The target is a DUF3152 domain-containing protein from Actinomycetes: MRAAGGDEDAPAALVGTSGTSPAAGPTATAPPPTARTTPAARAPRPAPTPWTQDRPVEVPRSAGGSLGTYGLDLPATVEDGDTVRYAVEVERGLPFDGARFARAVHEILVDERGWQGVLGVRFVQVADRGAADLTVTLASPDRTDELCAPLLTYGRVSCWNGERAVINALRWGRGSETYGDDLEGYRRYLVAHEVGHGLGRHHVGCPEPGAPAPVMVQQTKSLEGCRANPYPATA

The starting design is a 72-residue helical minibinder: MKELSPEMKEYAKKFFKKFKKKVDSGKLTTKEAFNDLKSVTDTIIANGYTMKDLEGDKDYMEIQKLAQNRNF

A model of the two together, with the target as the first chain:
């Protein structure tokens, strides 16, 4: 530490706790499933709904606290650029499917309008957090406050904490007033913004009223006269 | 919420001045900004204060604002 007074400079170690083995609950003594019937053959399995069509979801203030790892080992979509490997975590007990969140994050980060072309990077999602350069973490409001501390998030905003882009699940689930009914746009902005901090970007202001907001405007709080914009390539 | 001692207020003031110079130089990374905020925060808490006490200190909140610019 460089502060006057000569205090020690030991930073607190962040998280690192892994979950223990899953519980082996009792299972029914199931008979062999030979002719499961062909009900699946009778009705085609409905296609999963794209995350881009999600509606707002209520989110608990606290959940289980433990972070599960959900990265899917997804390749970069471009050949050029410095590789950024990222892991994905989701706090257990949130009303969000971890693999679905992991896919949404990748779609946002590799979008042609995203950071890759702007900063000369390429994103690779990895399952093993030990192989990652940064982590995208979906957390309850209370867990966000813990992970972002000593930054004061007050249960309402997201942060970059030096290793994690901490996505407040309230914001992922409900969006912001500044984006109105455009939950997809807000989610794109939010992931791009916090990962942008992880890539060394810091806040900028709206350059002129009516322009698209640079992604690094803190758009959750205010557009500063700009129009909402989730795409780094646009501004 | 209790007011920081004169010693801790002076510490926060000096830290803010140094931190602002780092920010203004353009050399401070987002990780370094977070770690610097953590360092000043942990030091004051170790001297018997709470986060609520820190929220009442002008210079600490300026440090917080600058770190938020890099990390929010």
């Amino acid at each position: 530490m460089r502060a006057a007074g000569g205090d020690e400079d030991a930073p607190a170690a962040l998280v690192g706790t892994s979950g223990t083995s899953p519980a082996a609950g009792p299972t029914a003594t199931a008979p062999p499933p030979t002719a499961r019937t062909t009900p699946a053959a009778r009705a085609p399995r409905p296609a999963p709904t794209p995350w881009t069509q999600d509606r707002p979801v209520e989110v608990p203030r606290s959940a289980g606290g433990s972070l599960g790892t959900y990265g899917l080992d997804l390749p970069a979509t471009v050949e050029d650029g410095d590789t950024v490997r990222y892991a994905v975590e989701v706090e257990r007990g949130l009303p969000f499917d971890g693999a679905r969140f992991a896919r949404a994050v990748h779609e946002i980060l590799v979008d042609e309008r995203g950071w890759q072309g702007v900063l000369g990077v390429r994103f690779v999602q990895v399952a093993d957090r030990g192989a990652a350069d940064l982590t995208v973490t979906l957390a309850s409001p209370d867990r966000t406050d813990e992970l972002c501390a000593p930054l004061l998030t007050y249960g309402r905003v997201s942060c970059w904490n030096g290793e994690r882009a901490v996505i407040n699940a309230l914001r992922w689930g409900r969006g912001s007033e500044t984006y109105g009914d455009d939950l997809e746009g807000y989610r794109r902005y939010l992931v791009a913004h916090e990962v942008g901090h992880g890539l060394g970007r810091h806040h900028v202001g709206c350059p002129e009223p009516g322009a698209p907001a640079p992604v690094m405007v803190q758009q959750t709080k205010s557009l500063e006269g700009c129009r909402a914009n989730p795409y780094p390539a646009t501004a | 919420m209790k007011e920081l001692s004169p010693e801790m207020k002076e510490y926060a003031k000096k830290f803010f001045k140094k931190f602002k110079k780092k920010v203004d130089s353009g050399k401070l990374t987002t990780k370094e900004a977070f770690n610097d905020l953590k360092s000043v925060t942990d030091t004051i808490i170790a001297n018997g204060y709470t986060m609520k006490d820190l929220e009442g200190d002008k210079d600490y909140m300026e440090i917080q604002k600058l770190a938020q610019n890099r990390n929010f």

The site consists mostly of target loops. Pro150, Leu151 and Leu152 form a nonpolar patch, covered by binder helices 2, 3 and 4. The binder's last residues run alongside target Val157, Trp160, His197 and His203, hydrogen-bonding largely through their backbone. Any residue numbered above 72 is the target's. All structures and binding effects here are computed predictions, and none is measured. Each mutant is compared with the baseline, the best design so far.

The first mutant, phenylalanine 15 to tyrosine with threonine 30 to glutamine, shows a predicted loss in affinity. In binder helix 2, Thr30 hydrogen-bonds to target Trp160 and the His197 backbone, whereas Gln30 only rests against Trp160. The longer side chain may overshoot these partners. Position 15 has no stable target contact in either form, but its share of the loss is unknown.

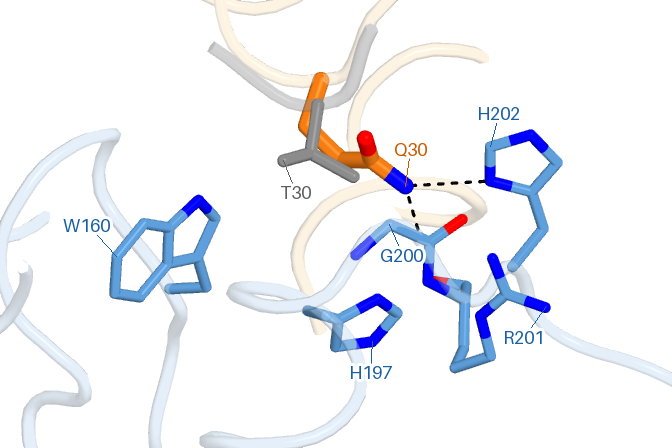
Threonine 30 (gray) to glutamine (orange), with target residues including Trp160 and His197 in blue. In every panel, a dashed line is a polar contact in that particular model; some don't hold up in repeat predictions, and the text doesn't count them.

The model suggests that glutamine 68 to tyrosine with arginine 70 to glutamine leaves affinity far lower than before. In helix 4, Gln68 only grazes the target, while Tyr68 presses on Leu151 and Val157. Position 70 stops packing against His202, and its backbone hydrogen bond moves there from His197. The binder shifts, and its Asn71 loses the backbone pairing with target Trp160. Either mutation could be displacing this end of the chain.

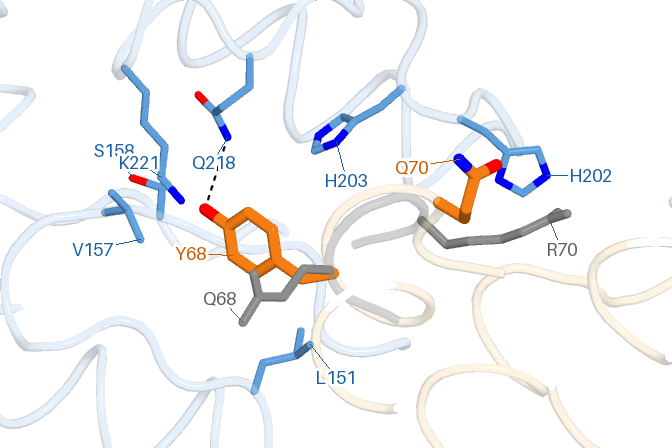
Glutamine 68 to tyrosine and arginine 70 to glutamine, with target Leu151, Val157 and His202.

Next, phenylalanine 15 changes to tryptophan and lysine 31 to tyrosine. The predicted outcome for binding is a decline. Position 15, in helix 1, still has no lasting target contact, and Tyr31 in helix 2 lies against target Gly162 as the lysine does. The contacts do not explain this loss.

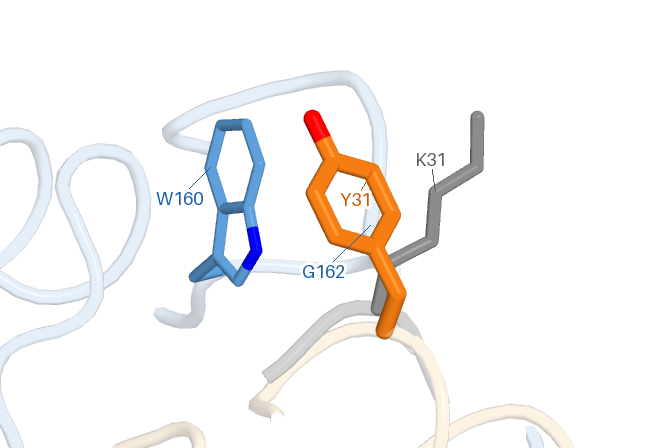
Lysine 31 to tyrosine, beside target Trp160 and Gly162.

Relative to the baseline, phenylalanine 34 to serine with asparagine 71 to threonine greatly reduces predicted binding. From helix 2, the Phe34 ring spans target Ala149, Pro150, Leu151 and Asn161, and the small, polar serine holds none of them. At the end of helix 4, Asn71 touches Leu151 and hydrogen-bonds to the Trp160 backbone, while threonine merely brushes His197. Both losses could matter, and this mutant cannot separate them.

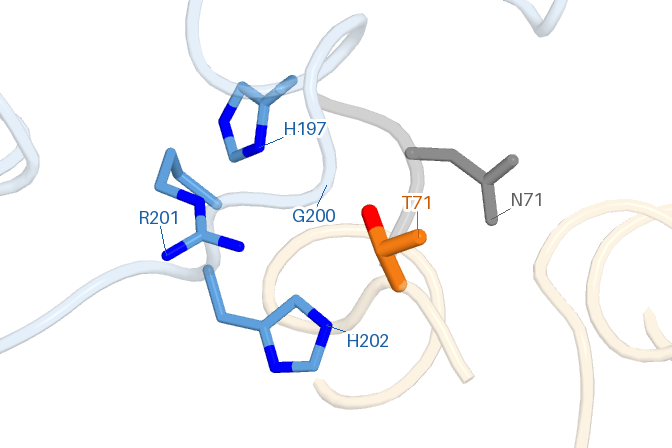
Asparagine 71 to threonine, with the old binder overlaid on the new pose, near target His197 and His202.

Glutamine 64 to phenylalanine brings a large loss in computed affinity. Gln64, in helix 4, lies against target Leu151 and Leu152 and hydrogen-bonds to the backbone of Pro150 and Leu152. The ring keeps the leucine contacts but cannot form those bonds, and binder Met51 and Met61 come away from Leu152. Even a nonpolar loop has a polar backbone, and this one appears to need a polar partner.

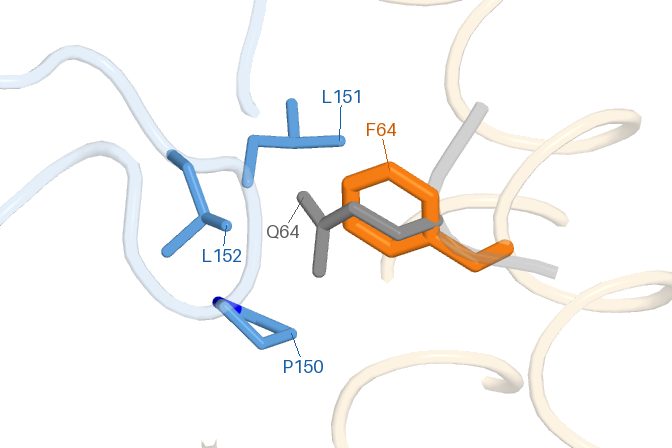
Glutamine 64 to phenylalanine, against target Pro150, Leu151 and Leu152.

According to the model, serine 39 to aspartate with tyrosine 60 to isoleucine leaves affinity much lower. Neither residue at 39, in helix 2, holds a target contact, and in helix 4 only a glancing contact between Tyr60 and target Pro150 disappears. That hardly accounts for the loss, so the cause may lie within the binder's own fold.

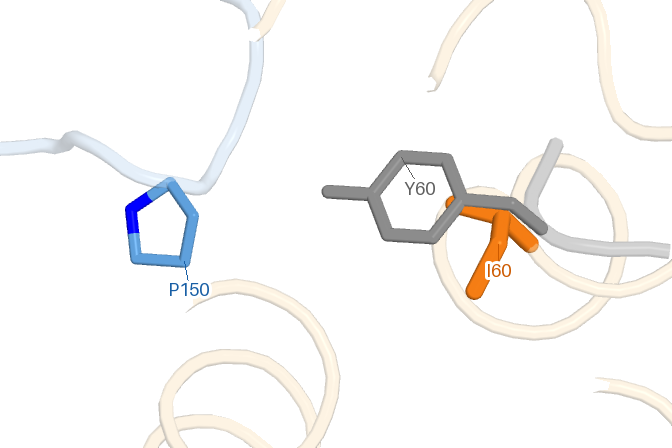
Tyrosine 60 to isoleucine, near target Pro150.

Another mutant combines phenylalanine 34 to isoleucine with glutamine 64 to methionine. The expected result is a steep decline in binding. Ile34 reaches only target Asn161. Met64 keeps contact with Leu151 and Leu152 but loses the hydrogen bonds to the target backbone, and a new bond from binder Gln68 to the Leu152 backbone evidently does not make up the difference. Hydrophobic character alone seems insufficient for this pair of positions.

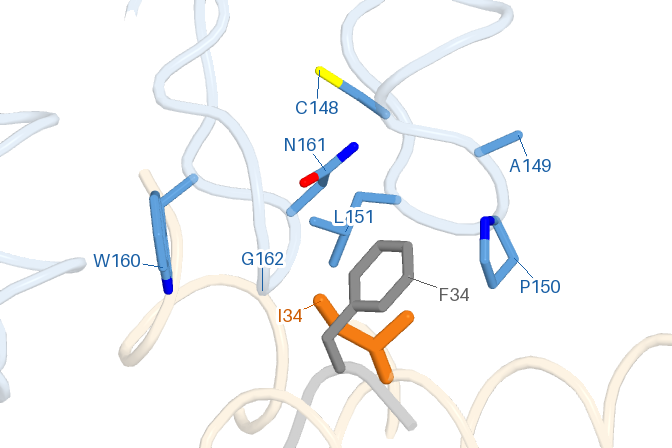
Phenylalanine 34 to isoleucine, with target Pro150, Leu151 and Asn161.

Lysine 18 to aspartate does essentially nothing to predicted binding. Neither side chain settles against the target from this helix 1 position, which probably explains why reversing the charge is tolerated. The baseline keeps its lysine.

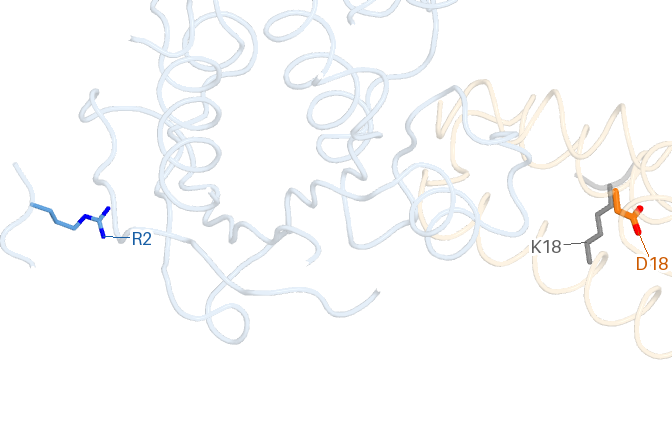
Lysine 18 to aspartate, with target Arg2.

The leucine 37 to valine mutant shows a loss in modelled affinity. Both side chains reach from helix 2 to target Pro150 and Leu151, so no missing partner explains it. Valine is shorter and less suited to helices, and may fill the space less snugly.

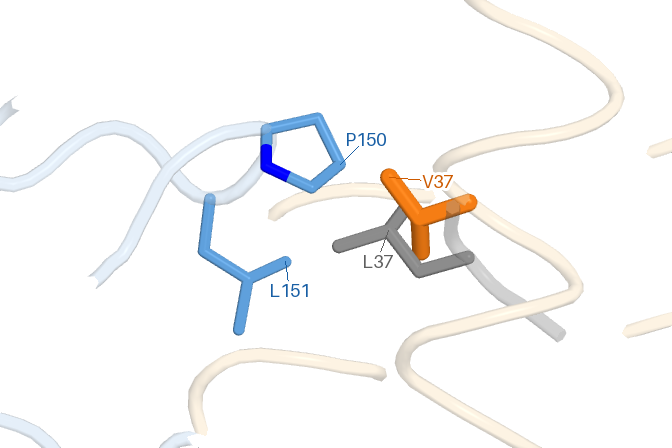
Leucine 37 to valine, facing target Pro150 and Leu151.

The model suggests that phenylalanine 72 to tryptophan leaves affinity about where it was. The binder's terminal Phe72 sits among target Leu151, Thr153, Val157 and Cys159. Tryptophan keeps Val157, reaches Tyr154 and Lys221, and hydrogen-bonds to the Leu152 backbone, but binder Glu55 loses its hold on Tyr154. Gains and losses plausibly cancel, and the starting design remains the baseline.

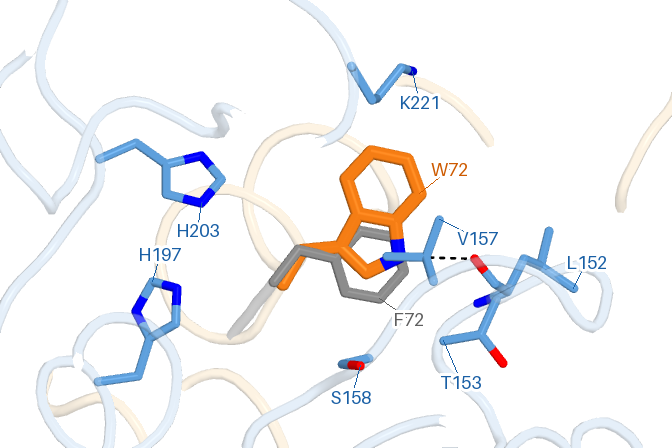
Phenylalanine 72 to tryptophan, among target Leu152, Val157 and Lys221.

Now threonine 30 changes to asparagine and asparagine 69 to aspartate. The predicted outcome for binding is an improvement. Asn30 gives up the hydrogen bond to target Trp160, keeps the one to the His197 backbone, adds another to the Arg201 backbone and nestles against Gly200. Its amide, on a shorter arm than glutamine's, may suit this stretch of backbone. In helix 4, Asp69 retains the backbone pairing with target His203 and now packs against it too. Neither mutation is tested alone, and both enter the baseline.

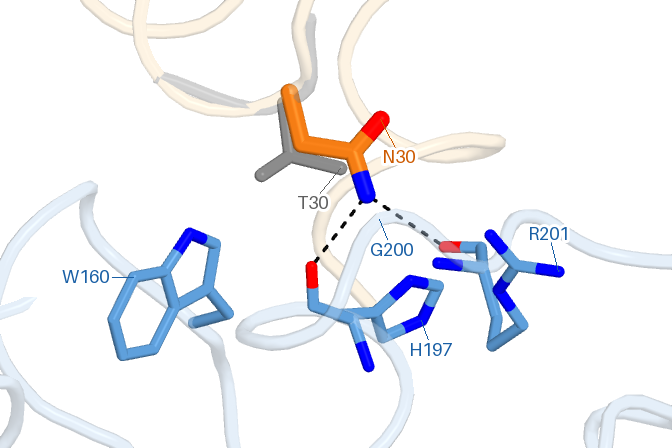
Threonine 30 to asparagine, with target Trp160, His197, Gly200 and Arg201.

Made on this new baseline, glutamine 64 to phenylalanine sharply reduces predicted binding. The hydrogen bonds to the Pro150 and Leu152 backbone vanish again, and binder Met51 and Glu55, in helix 3, lose contact with Leu152. The same result in a second background strengthens the inference that the glutamine amide helps seat this target loop.

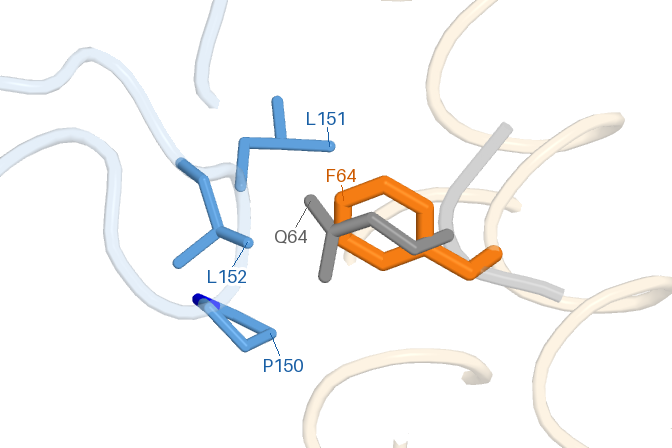
Glutamine 64 to phenylalanine, beside target Pro150, Leu151 and Leu152.

Phenylalanine 34 to lysine gives a large predicted loss in affinity. In this baseline the ring covers target Cys148 through Leu151 as well as Asn161, while lysine only skims Asn161. Binder Asn30 and Lys31 lose contacts too, suggesting that the ring steadies this part of helix 2 on the target in a way that a flexible, charged chain cannot.

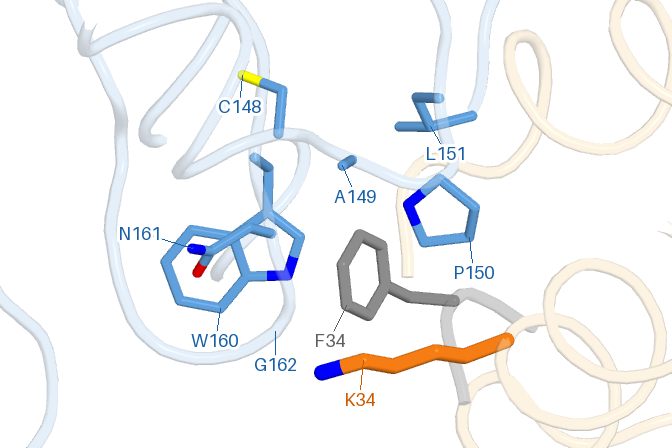
Phenylalanine 34 to lysine, with target Cys148 through Leu151 and Asn161.

In the model, asparagine 71 to leucine leaves affinity roughly unchanged. Both residues touch target Leu151 and Trp160 and pair backbone to backbone with Trp160. That bond needs no side-chain amide, which may be why a nonpolar residue of similar shape serves. Asn71 stays.

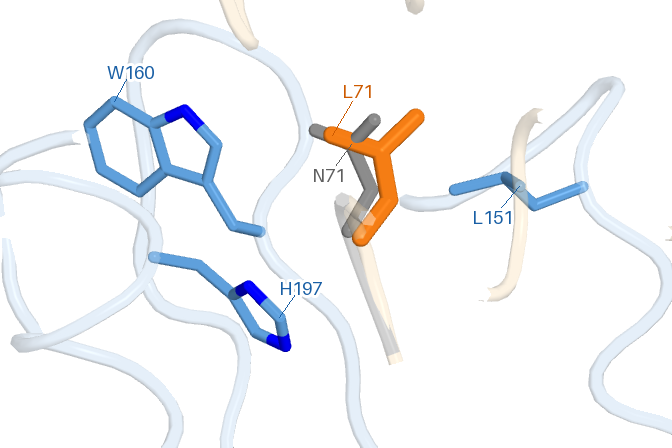
Asparagine 71 to leucine, near target Leu151, Trp160 and His197.

The next mutation is phenylalanine 34 to asparagine, and the computed outcome is a severe decline in binding. The ring's broad coverage gives way to faint contacts with target Leu151, Trp160, Asn161 and Gly162. Every replacement tried here loses the packing on Pro150 and Leu151, which points to a need for a large, flat, nonpolar side chain.

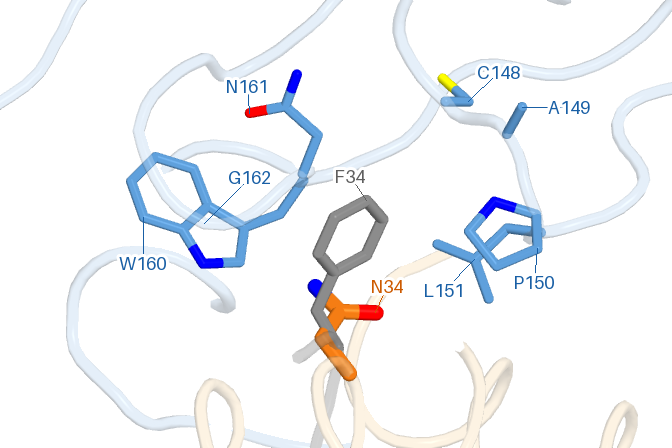
Phenylalanine 34 to asparagine, with target Pro150, Leu151, Trp160 and Asn161.

Relative to the baseline, phenylalanine 72 to isoleucine improves predicted binding. In this background Phe72 touches target Leu151, Leu152, Thr153 and Val157. Isoleucine keeps just Leu151 and Val157, while its backbone still hydrogen-bonds to His193, His197 and Gln218. No new contact explains the gain, though a compact branched side chain may fit more easily with the backbone held in place. Ile72 joins the baseline.

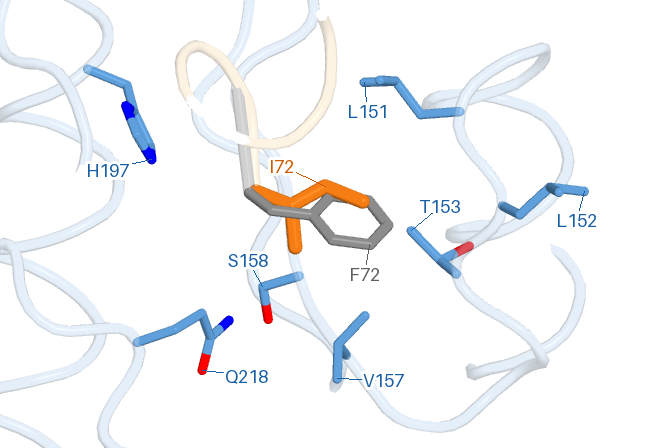
Phenylalanine 72 to isoleucine, among target Leu151, Val157, His197 and Gln218.

Isoleucine 72 to valine shows essentially no change in predicted affinity. Valine loses target Val157 but preserves the Leu151 contact and the backbone hydrogen bonds, so these may be what matters most here. The baseline keeps isoleucine.

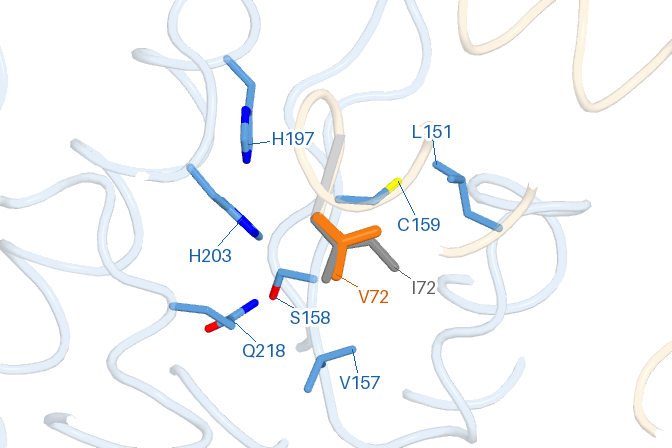
Isoleucine 72 to valine, with target Leu151, Val157, His197 and Gln218.

The best design carries threonine 30 to asparagine, asparagine 69 to aspartate and phenylalanine 72 to isoleucine. It is predicted to bind far better than the starting design, and its interface is modelled with confidence.

Its sequence is: MKELSPEMKEYAKKFFKKFKKKVDSGKLTNKEAFNDLKSVTDTIIANGYTMKDLEGDKDYMEIQKLAQDRNI

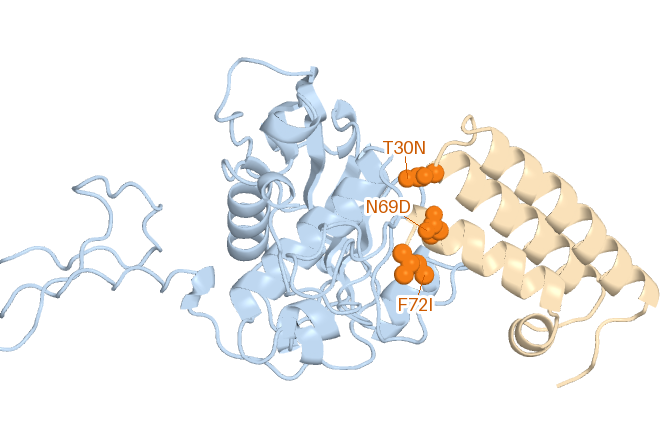
The whole final complex, with the target pale blue, the binder pale orange and the side chains that differ from the start as orange spheres.

The predictions favor a binder that covers the target's Pro150 to Leu152 patch while also hydrogen-bonding to its backbone. That means an aromatic phenylalanine at binder position 34, leucine in preference to valine at 37, and a glutamine amide at 64. Binder Met51, Glu55 and Met61 complete the cover on Leu152, though they are not varied. Along the target's His197 to His203 stretch, the favored pair is the short, polar Asn30 and Asp69. Binder positions 69 to 72 supply backbone hydrogen bonds, with asparagine or leucine acceptable at 71 and a compact isoleucine or valine preferred at 72.

The same predictions argue against giving up the ring at 34 or placing a nonpolar residue at 64. Gln30, Tyr31, Asp39, Ile60, Tyr68, Gln70, Thr71 and larger rings at 15 also call for caution, although each appears only in a double mutant and cannot be blamed alone.